The target is a ribonuclease HI family protein from a Latescibacteria bacterium.

Target sequence: MEVVLYVDGAAMGNPGPAGVGFVVKRGEEVLCEEGRYVGEMTNNMAEYRALIAGLEEVLKLGAERVRVYSDSQLVVYQMQGRYGVKNPKLSLLHERAKELAGRFSQFEIFCVDRSQIREADRLAHRAVLLHQARLSIQGDRGAGRMAAPADAGEESPGSTGQDAR

Starting binder: MLEKVKEALEKGKEEGVDAMIRALEDLMKANKDNEEVLDKIVLEIFRYLASGKKISEELYNKLKELFKKFGYEDFADVLRQKV

Backbone model:
Amino acid sequence: MEVVLYVDGAAMGNPGPAGVGFVVKRGEEVLCEEGRYVGEMTNNMAEYRALIAGLEEVLKLGAERVRVYSDSQLVVYQMQGRYGVKNPKLSLLHERAKELAGRFSQFEIFCVDRSQIREADRLAHRAVLLHQARLSIQGDRGAGRMAAPADAGEESPGSTGQDAR
Amino acid sequence: MLEKVKEALEKGKEEGVDAMIRALEDLMKANKDNEEVLDKIVLEIFRYLASGKKISEELYNKLKELFKKFGYEDFADVLRQKV
Repeated sequence: MEVVLYVDGAAMGNPGPAGVGFVVKRGEEVLCEEGRYVGEMTNNMAEYRALIAGLEEVLKLGAERVRVYSDSQLVVYQMQGRYGVKNPKLSLLHERAKELAGRFSQFEIFCVDRSQIREADRLAHRAVLLHQARLSIQGDRGAGRMAAPADAGEESPGSTGQDAR
Repeated sequence: MLEKVKEALEKGKEEGVDAMIRALEDLMKANKDNEEVLDKIVLEIFRYLASGKKISEELYNKLKELFKKFGYEDFADVLRQKV
């Protein structure tokens, strides 16, 4: 079975609350679509997390061949071997994505304009929105706890390298 | 936009739930083609509800129908927690 996978990762801030979205199609038929909140991270990390989540789902569906569309030139070119991966956090995500991609008899990935991944983009943003709405209603200050310690001067080289890429 | 959402929500205190819902619907209709604005409206509704007491079953049902109309039906389970 051959499928097309559309992916998008979205962070509200860089870093910030992030979601991933993906759509799996066979021809014109939507086999699966999903948005997930994935915690706080940079845009590039969210893009890799979206690719990983999508590939895992495609494998669960039993597809042997996959064509992936993403609007992240960085992720696409790194997956194609055209760019190196210097950021340690991205390197871990890249290695996971390569391991998943290697499970297909055919894997292709292409960079496309954001207009061609609108539903994946919508799913990613709506996952963050739903998470924020849930926190607002619970009256839980847990969101503050999850964010505050991480920002207290814990900079890593990966964050800087991600801004460069 | 936040002020417009707050004005619509305050109509509930002065004119009742139906007036509030009509004002919110008018605001969302005016922005139906702007997903970013609709997202902000929905979040501000949730922030307003978080600052208040539990909502009535009537308000919940009317907000659920409003959200359904604009593609936010999956938020209904979240609203239920405030009833």

Every structure and binding outcome here is computed, not measured.

## Mutant 1

The binder's alanine 50, which rests against target Ser136, changes to glycine. Tighter or looser binding?

Prediction: tighter, so this becomes the working design.

Gly50 only grazes target Ser136 and Ile137, and binder Val78 leaves Ile137. Removing the methyl group may let the binder settle differently, though the contacts do not explain the gain.

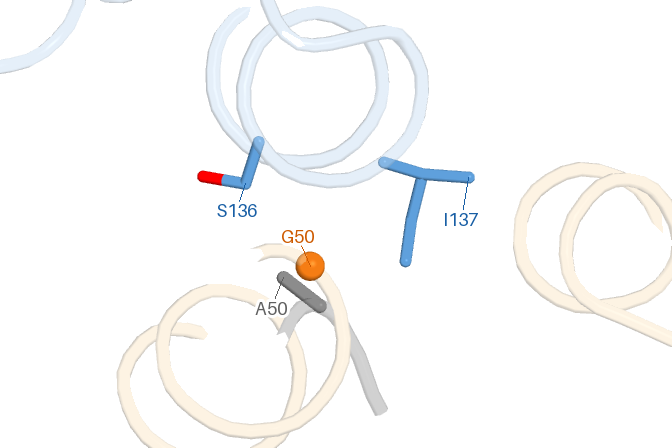
Alanine 50 to glycine near target Ser136 and Ile137, with the old side chain gray, the new orange and target residues blue. The close-ups each come from a single predicted structure, whose polar contacts are dashed; the text goes by what most predictions agree on, which may be fewer bonds.

## Mutant 2

Glutamate 35 to aspartate shortens a salt-bridge partner of target Arg122. Leucine 43 to tyrosine enlarges a residue touching target Leu129, Gln132 and Ala133. Would these mutations strengthen the grip?

Prediction: no, they weaken it.

Asp35 keeps the bridge, while Tyr43 misses Ala133 as the binder shifts. Either mutation could be responsible.

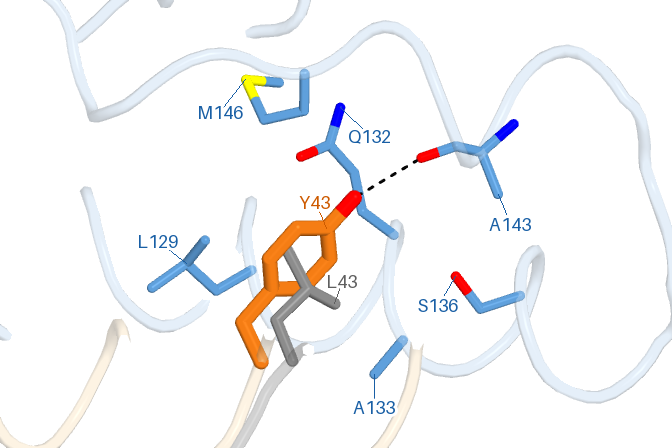
Leucine 43 to tyrosine near target Leu129, Gln132 and Ala133.

## Mutant 3

Leucine 43 to tyrosine returns, with glutamate 36 to leucine and phenylalanine 67 to leucine, both at positions without lasting target contact. Should this set go into affinity maturation?

Prediction: no, it seems to undermine binding severely.

Tyr43 trades target Ala133 for Ala148, and Leu36 brushes target Arg122. Binder Glu35 now nears target Glu119, a possible repulsion, but the contacts offer no clear cause.

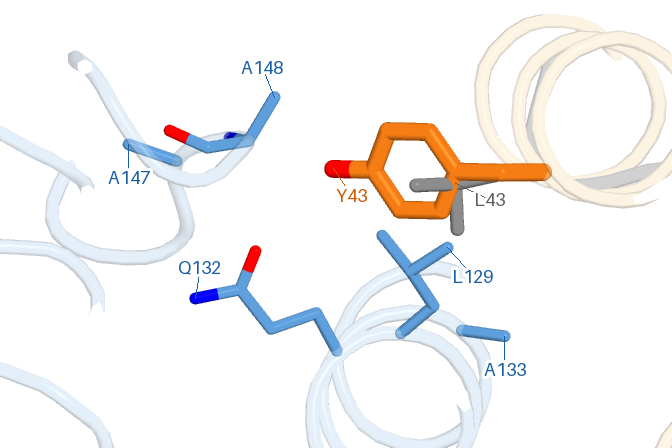
Leucine 43 to tyrosine near target Leu129, Gln132 and Ala148.

## Mutant 4

Aspartate 39, against target Leu129, becomes lysine, and tyrosine 72, a loop residue against target Arg126, becomes isoleucine. Does binding tighten or loosen?

Prediction: it loosens greatly.

Lys39 touches target His125 and Leu129, Ile72 scarcely reaches Arg126, and binder Glu35 loses its bridge to target Arg122. Adding positive charge and removing a ring both plausibly suit this arginine-rich patch poorly.

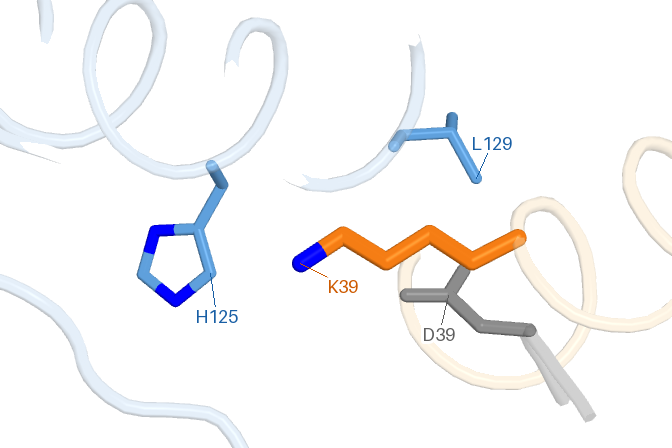
Aspartate 39 to lysine beside target His125 and Leu129.

## Mutant 5

Leucine 43 to glutamate puts a charge by target Leu129, Gln132 and Ala133. Glutamine 81 to arginine alters a residue skimming target Ile137. Would the binder hold on more firmly?

Prediction: no, binding stays roughly where it was, and the working design is unchanged.

Glu43 retains only a faint touch on Leu129, and Arg81 skims Ile137 and Gln138. Binder Val78 gains target Leu130, perhaps offsetting the lost packing.

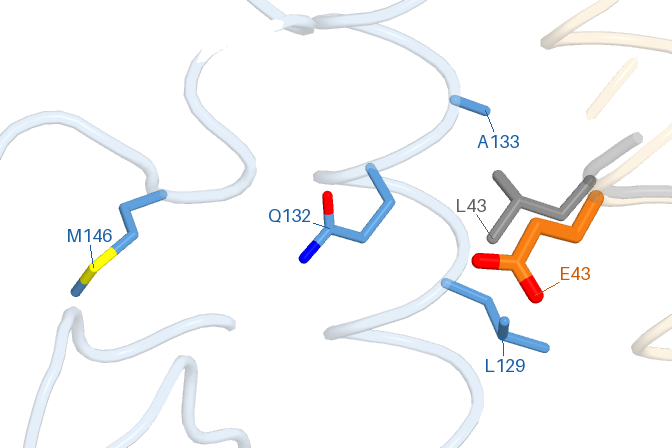
Leucine 43 to glutamate near target Leu129, Gln132 and Ala133.

## Mutant 6

Phenylalanine 46, arginine 47 and glutamine 81 all become isoleucine. Phe46 lies against target Ala133 and Ile137, while Arg47 grazes target Ser136 and Gln81 grazes Ile137. Are these worth taking into maturation?

Prediction: no, they seem to reduce binding.

Ile46 and Ile47 keep those partners, and Ile81 packs against Ile137. However, binder Phe75 loses Ala133 and binder Lys82 loses Ile137, suggesting that the branched side chains unsettle neighbouring contacts.

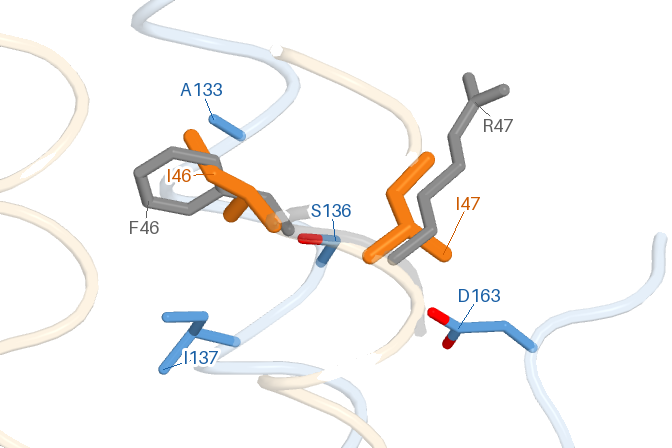
Phenylalanine 46 and arginine 47 to isoleucine near target Ala133, Ser136 and Ile137.

## Mutant 7

Glutamate 35 to aspartate and aspartate 39 to threonine alter the partners of target Arg122 and Leu129, respectively. Phenylalanine 75 to tyrosine alters a ring nestled among target Arg126, Leu129, Leu130 and Ala133. Tighter or looser?

Prediction: far looser.

No reliable bound arrangement emerges. Burying a hydroxyl among mostly nonpolar residues could be costly, though the other mutations may contribute.

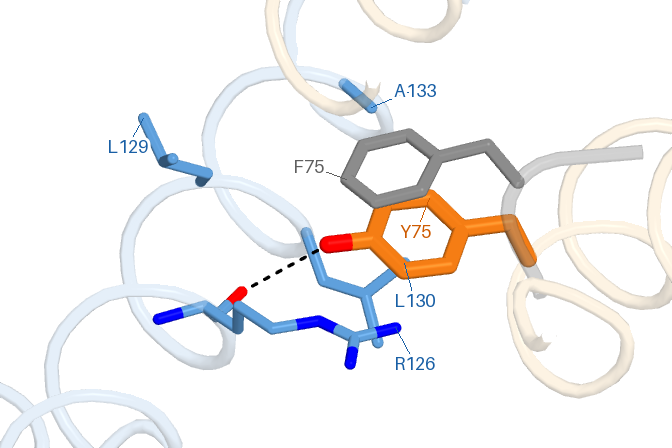
Phenylalanine 75 to tyrosine among target Arg126, Leu129, Leu130 and Ala133.

## Mutant 8

Leucine 43, on target Leu129, Gln132 and Ala133, again becomes tyrosine. Phenylalanine 46, on target Ala133 and Ile137, becomes methionine, and lysine 6, off the interface, becomes leucine. Would this strengthen the grip?

Prediction: yes, and all three mutations enter the working design.

Tyr43 and Met46 preserve those contacts, while binder Asp39 leaves Leu129 and bridges to target Arg122. Flexible methionine may accommodate a tyrosine that fared poorly alongside Phe46, but no mutation is tested alone.

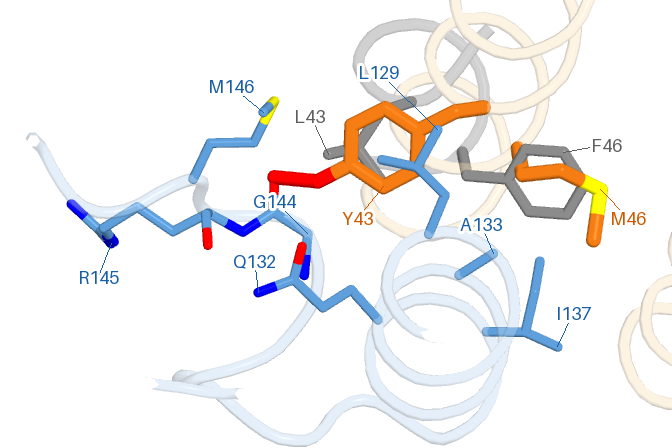
Leucine 43 to tyrosine and phenylalanine 46 to methionine near target Leu129, Gln132, Ala133 and Ile137.

## Mutant 9

Methionine 46, on target Ala133 and Ile137, reverts to phenylalanine, and tyrosine 72, on target Arg126, also becomes phenylalanine. Should the pair go forward for maturation?

Prediction: no, binding appears to fall sharply.

Both rings keep their partners, but the binder shifts and its Asp39 stops packing against Arg126. Phe46 may crowd Tyr43, or the missing hydroxyl at 72 may matter.

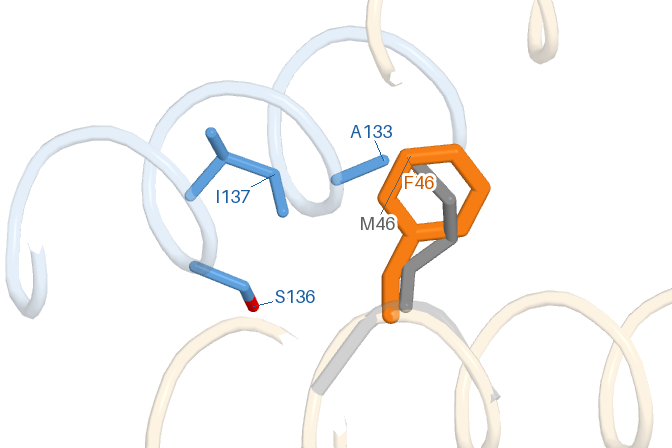
Methionine 46 to phenylalanine near target Ala133, Ser136 and Ile137.

## Mutant 10

Lysine 40, just brushing target Leu129, becomes isoleucine. Phenylalanine 75, among target Arg126, Leu129, Leu130 and Ala133, becomes histidine. Is binding tighter or looser?

Prediction: much looser.

The model cannot place the binder with confidence. Both polar rings tried at 75 share this result, hinting that the site prefers a nonpolar one, although each comes with other mutations.

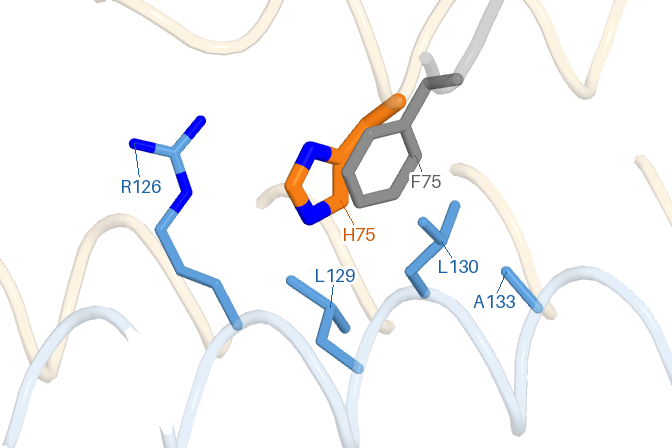
Phenylalanine 75 to histidine among target Arg126, Leu129, Leu130 and Ala133.

## Mutant 11

The mutations are lysine 40 to tyrosine, at the edge of target Leu129; methionine 46 to leucine, on target Ala133 and Ile137; and lysine 82 to arginine, also on Ile137. Would the grip improve?

Prediction: no, it weakens greatly.

Tyr40 reaches target Met146 through Pro149, and Arg82 keeps Ile137. Leu46 hardly meets Ala133, and binder Asp74 loses target Leu130. The outlying contacts apparently cannot compensate for poorer packing on the target helix.

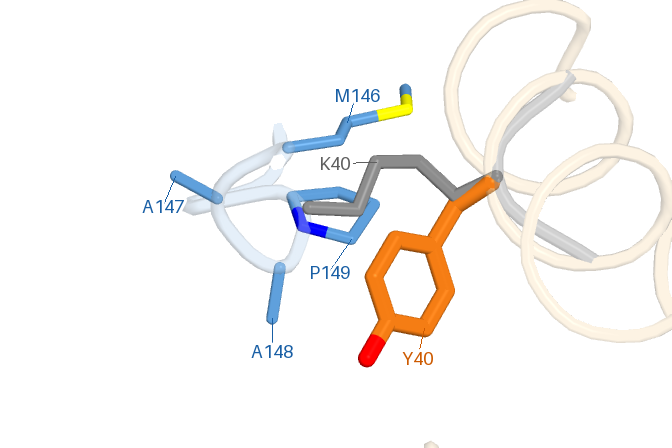
Lysine 40 to tyrosine beside target Met146, Ala147, Ala148 and Pro149.

## Mutant 12

Glutamate 36, near target Asp121, becomes proline; leucine 49, grazing target Ile137, becomes arginine; and valine 78, against target Arg134 and Ile137, becomes alanine. Do these belong in the maturation round?

Prediction: no, they seem to damage binding badly.

Pro36 and Arg49 make no lasting target contact, Ala78 makes only faint ones, and binder Asp39 loses its bridge to target Arg122. Proline may distort the helix, while alanine is probably too small to fill its site.

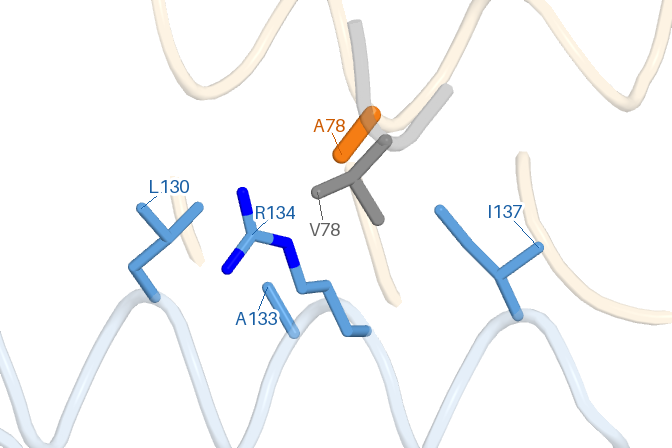
Valine 78 to alanine near target Leu130, Arg134 and Ile137.

## Mutant 13

Glutamate 35, bridging to target Arg122 but close to target Glu119, becomes lysine. Glutamate 44, without steady target contact, becomes glutamine. Tighter or looser?

Prediction: tighter, and both mutations join the working design.

Lys35 bridges to Glu119 and still packs against Arg122, despite their shared charge. Gln44 stays clear of the target. The charge reversal may pay because binder Asp39 already pairs with Arg122, though Gln44 could also contribute.

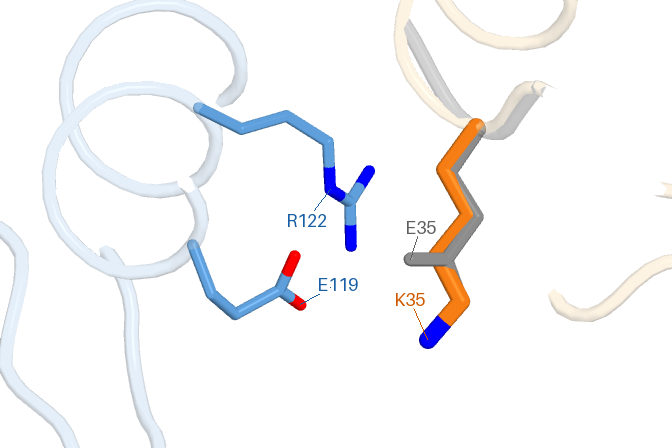
Glutamate 35 to lysine beside target Glu119 and Arg122.

## Mutant 14

Tyrosine 43, on target Leu129, Gln132 and Ala133, reverts to leucine. Leucine 49, grazing target Ile137, becomes tyrosine. Aspartate 74, bridging to target Arg126 and touching Leu130, becomes glutamine. Would this firm up the grip?

Prediction: no, it weakens it drastically.

No dependable complex is modelled. Neutral glutamine cannot form the salt bridge, a plausible cost, but the three effects cannot be separated.

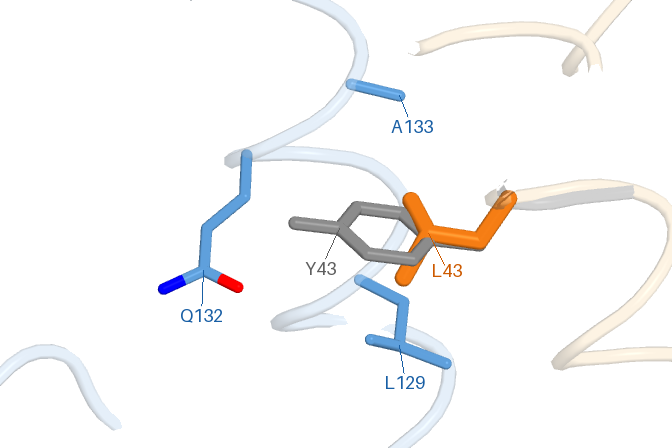
Tyrosine 43 to leucine near target Leu129, Gln132 and Ala133, overlaid on the working design's pose.

## Mutant 15

Arginine 47, skimming target Ser136, becomes threonine; glycine 52, in a loop without steady target contact, becomes tyrosine; and valine 78, on target Arg134 and Ile137, becomes leucine. Should these go into maturation?

Prediction: optional, as binding seems unaffected; the working design stands.

Thr47 still skims Ser136, and Tyr52 reaches target Arg145 and Met146. Leu78 packs against target Leu130, Ala133 and Arg134, while binder Leu79 and Gln81 take up Ile137. The packing seems redistributed rather than improved.

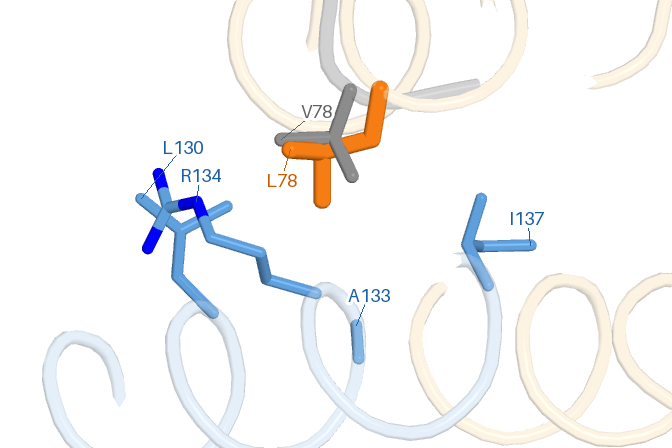
Valine 78 to leucine among target Leu130, Ala133, Arg134 and Ile137.

## What the target wants

The best design is mutant 13, predicted to bind far better than the start. It carries Leu6, Lys35, Tyr43, Gln44, Met46 and Gly50.

Final binder: MLEKVLEALEKGKEEGVDAMIRALEDLMKANKDNKEVLDKIVYQIMRYLGSGKKISEELYNKLKELFKKFGYEDFADVLRQKV

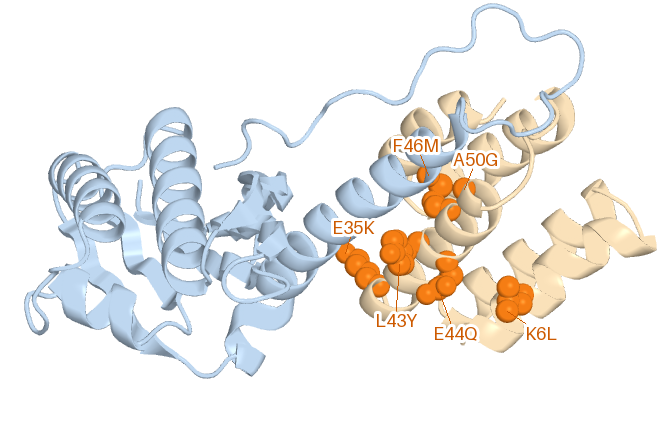
The final complex, with the target pale blue, the binder pale orange and mutated side chains as orange spheres.

The predictions favor a binder that matches the charges at one end of the target's helical site. Binder Lys35 pairs with target Glu119, Glu36 with Arg118, Asp39 with Arg122 and Arg126, and Asp74 with Arg126. Target Arg126 also meets the binder's Tyr72 ring and hydrogen-bonds to its Gly71 backbone.

Farther along, they favor close packing on target Leu129, Leu130, Ala133 and Ile137. The binder supplies nonpolar Phe75, Tyr43 together with flexible Met46, and valine at 78, where leucine also seems tolerated. Glycine is preferred to alanine at 50, the only mutation tested alone.

With the caution that these changes come in combinations, the predictions argue against polar rings at 75, branched side chains at 46, alanine at 78, proline at 36, replacing Tyr72, and giving up the acids at 39 or 74. Reaching for the target's loop beyond the helix brings no predicted gain.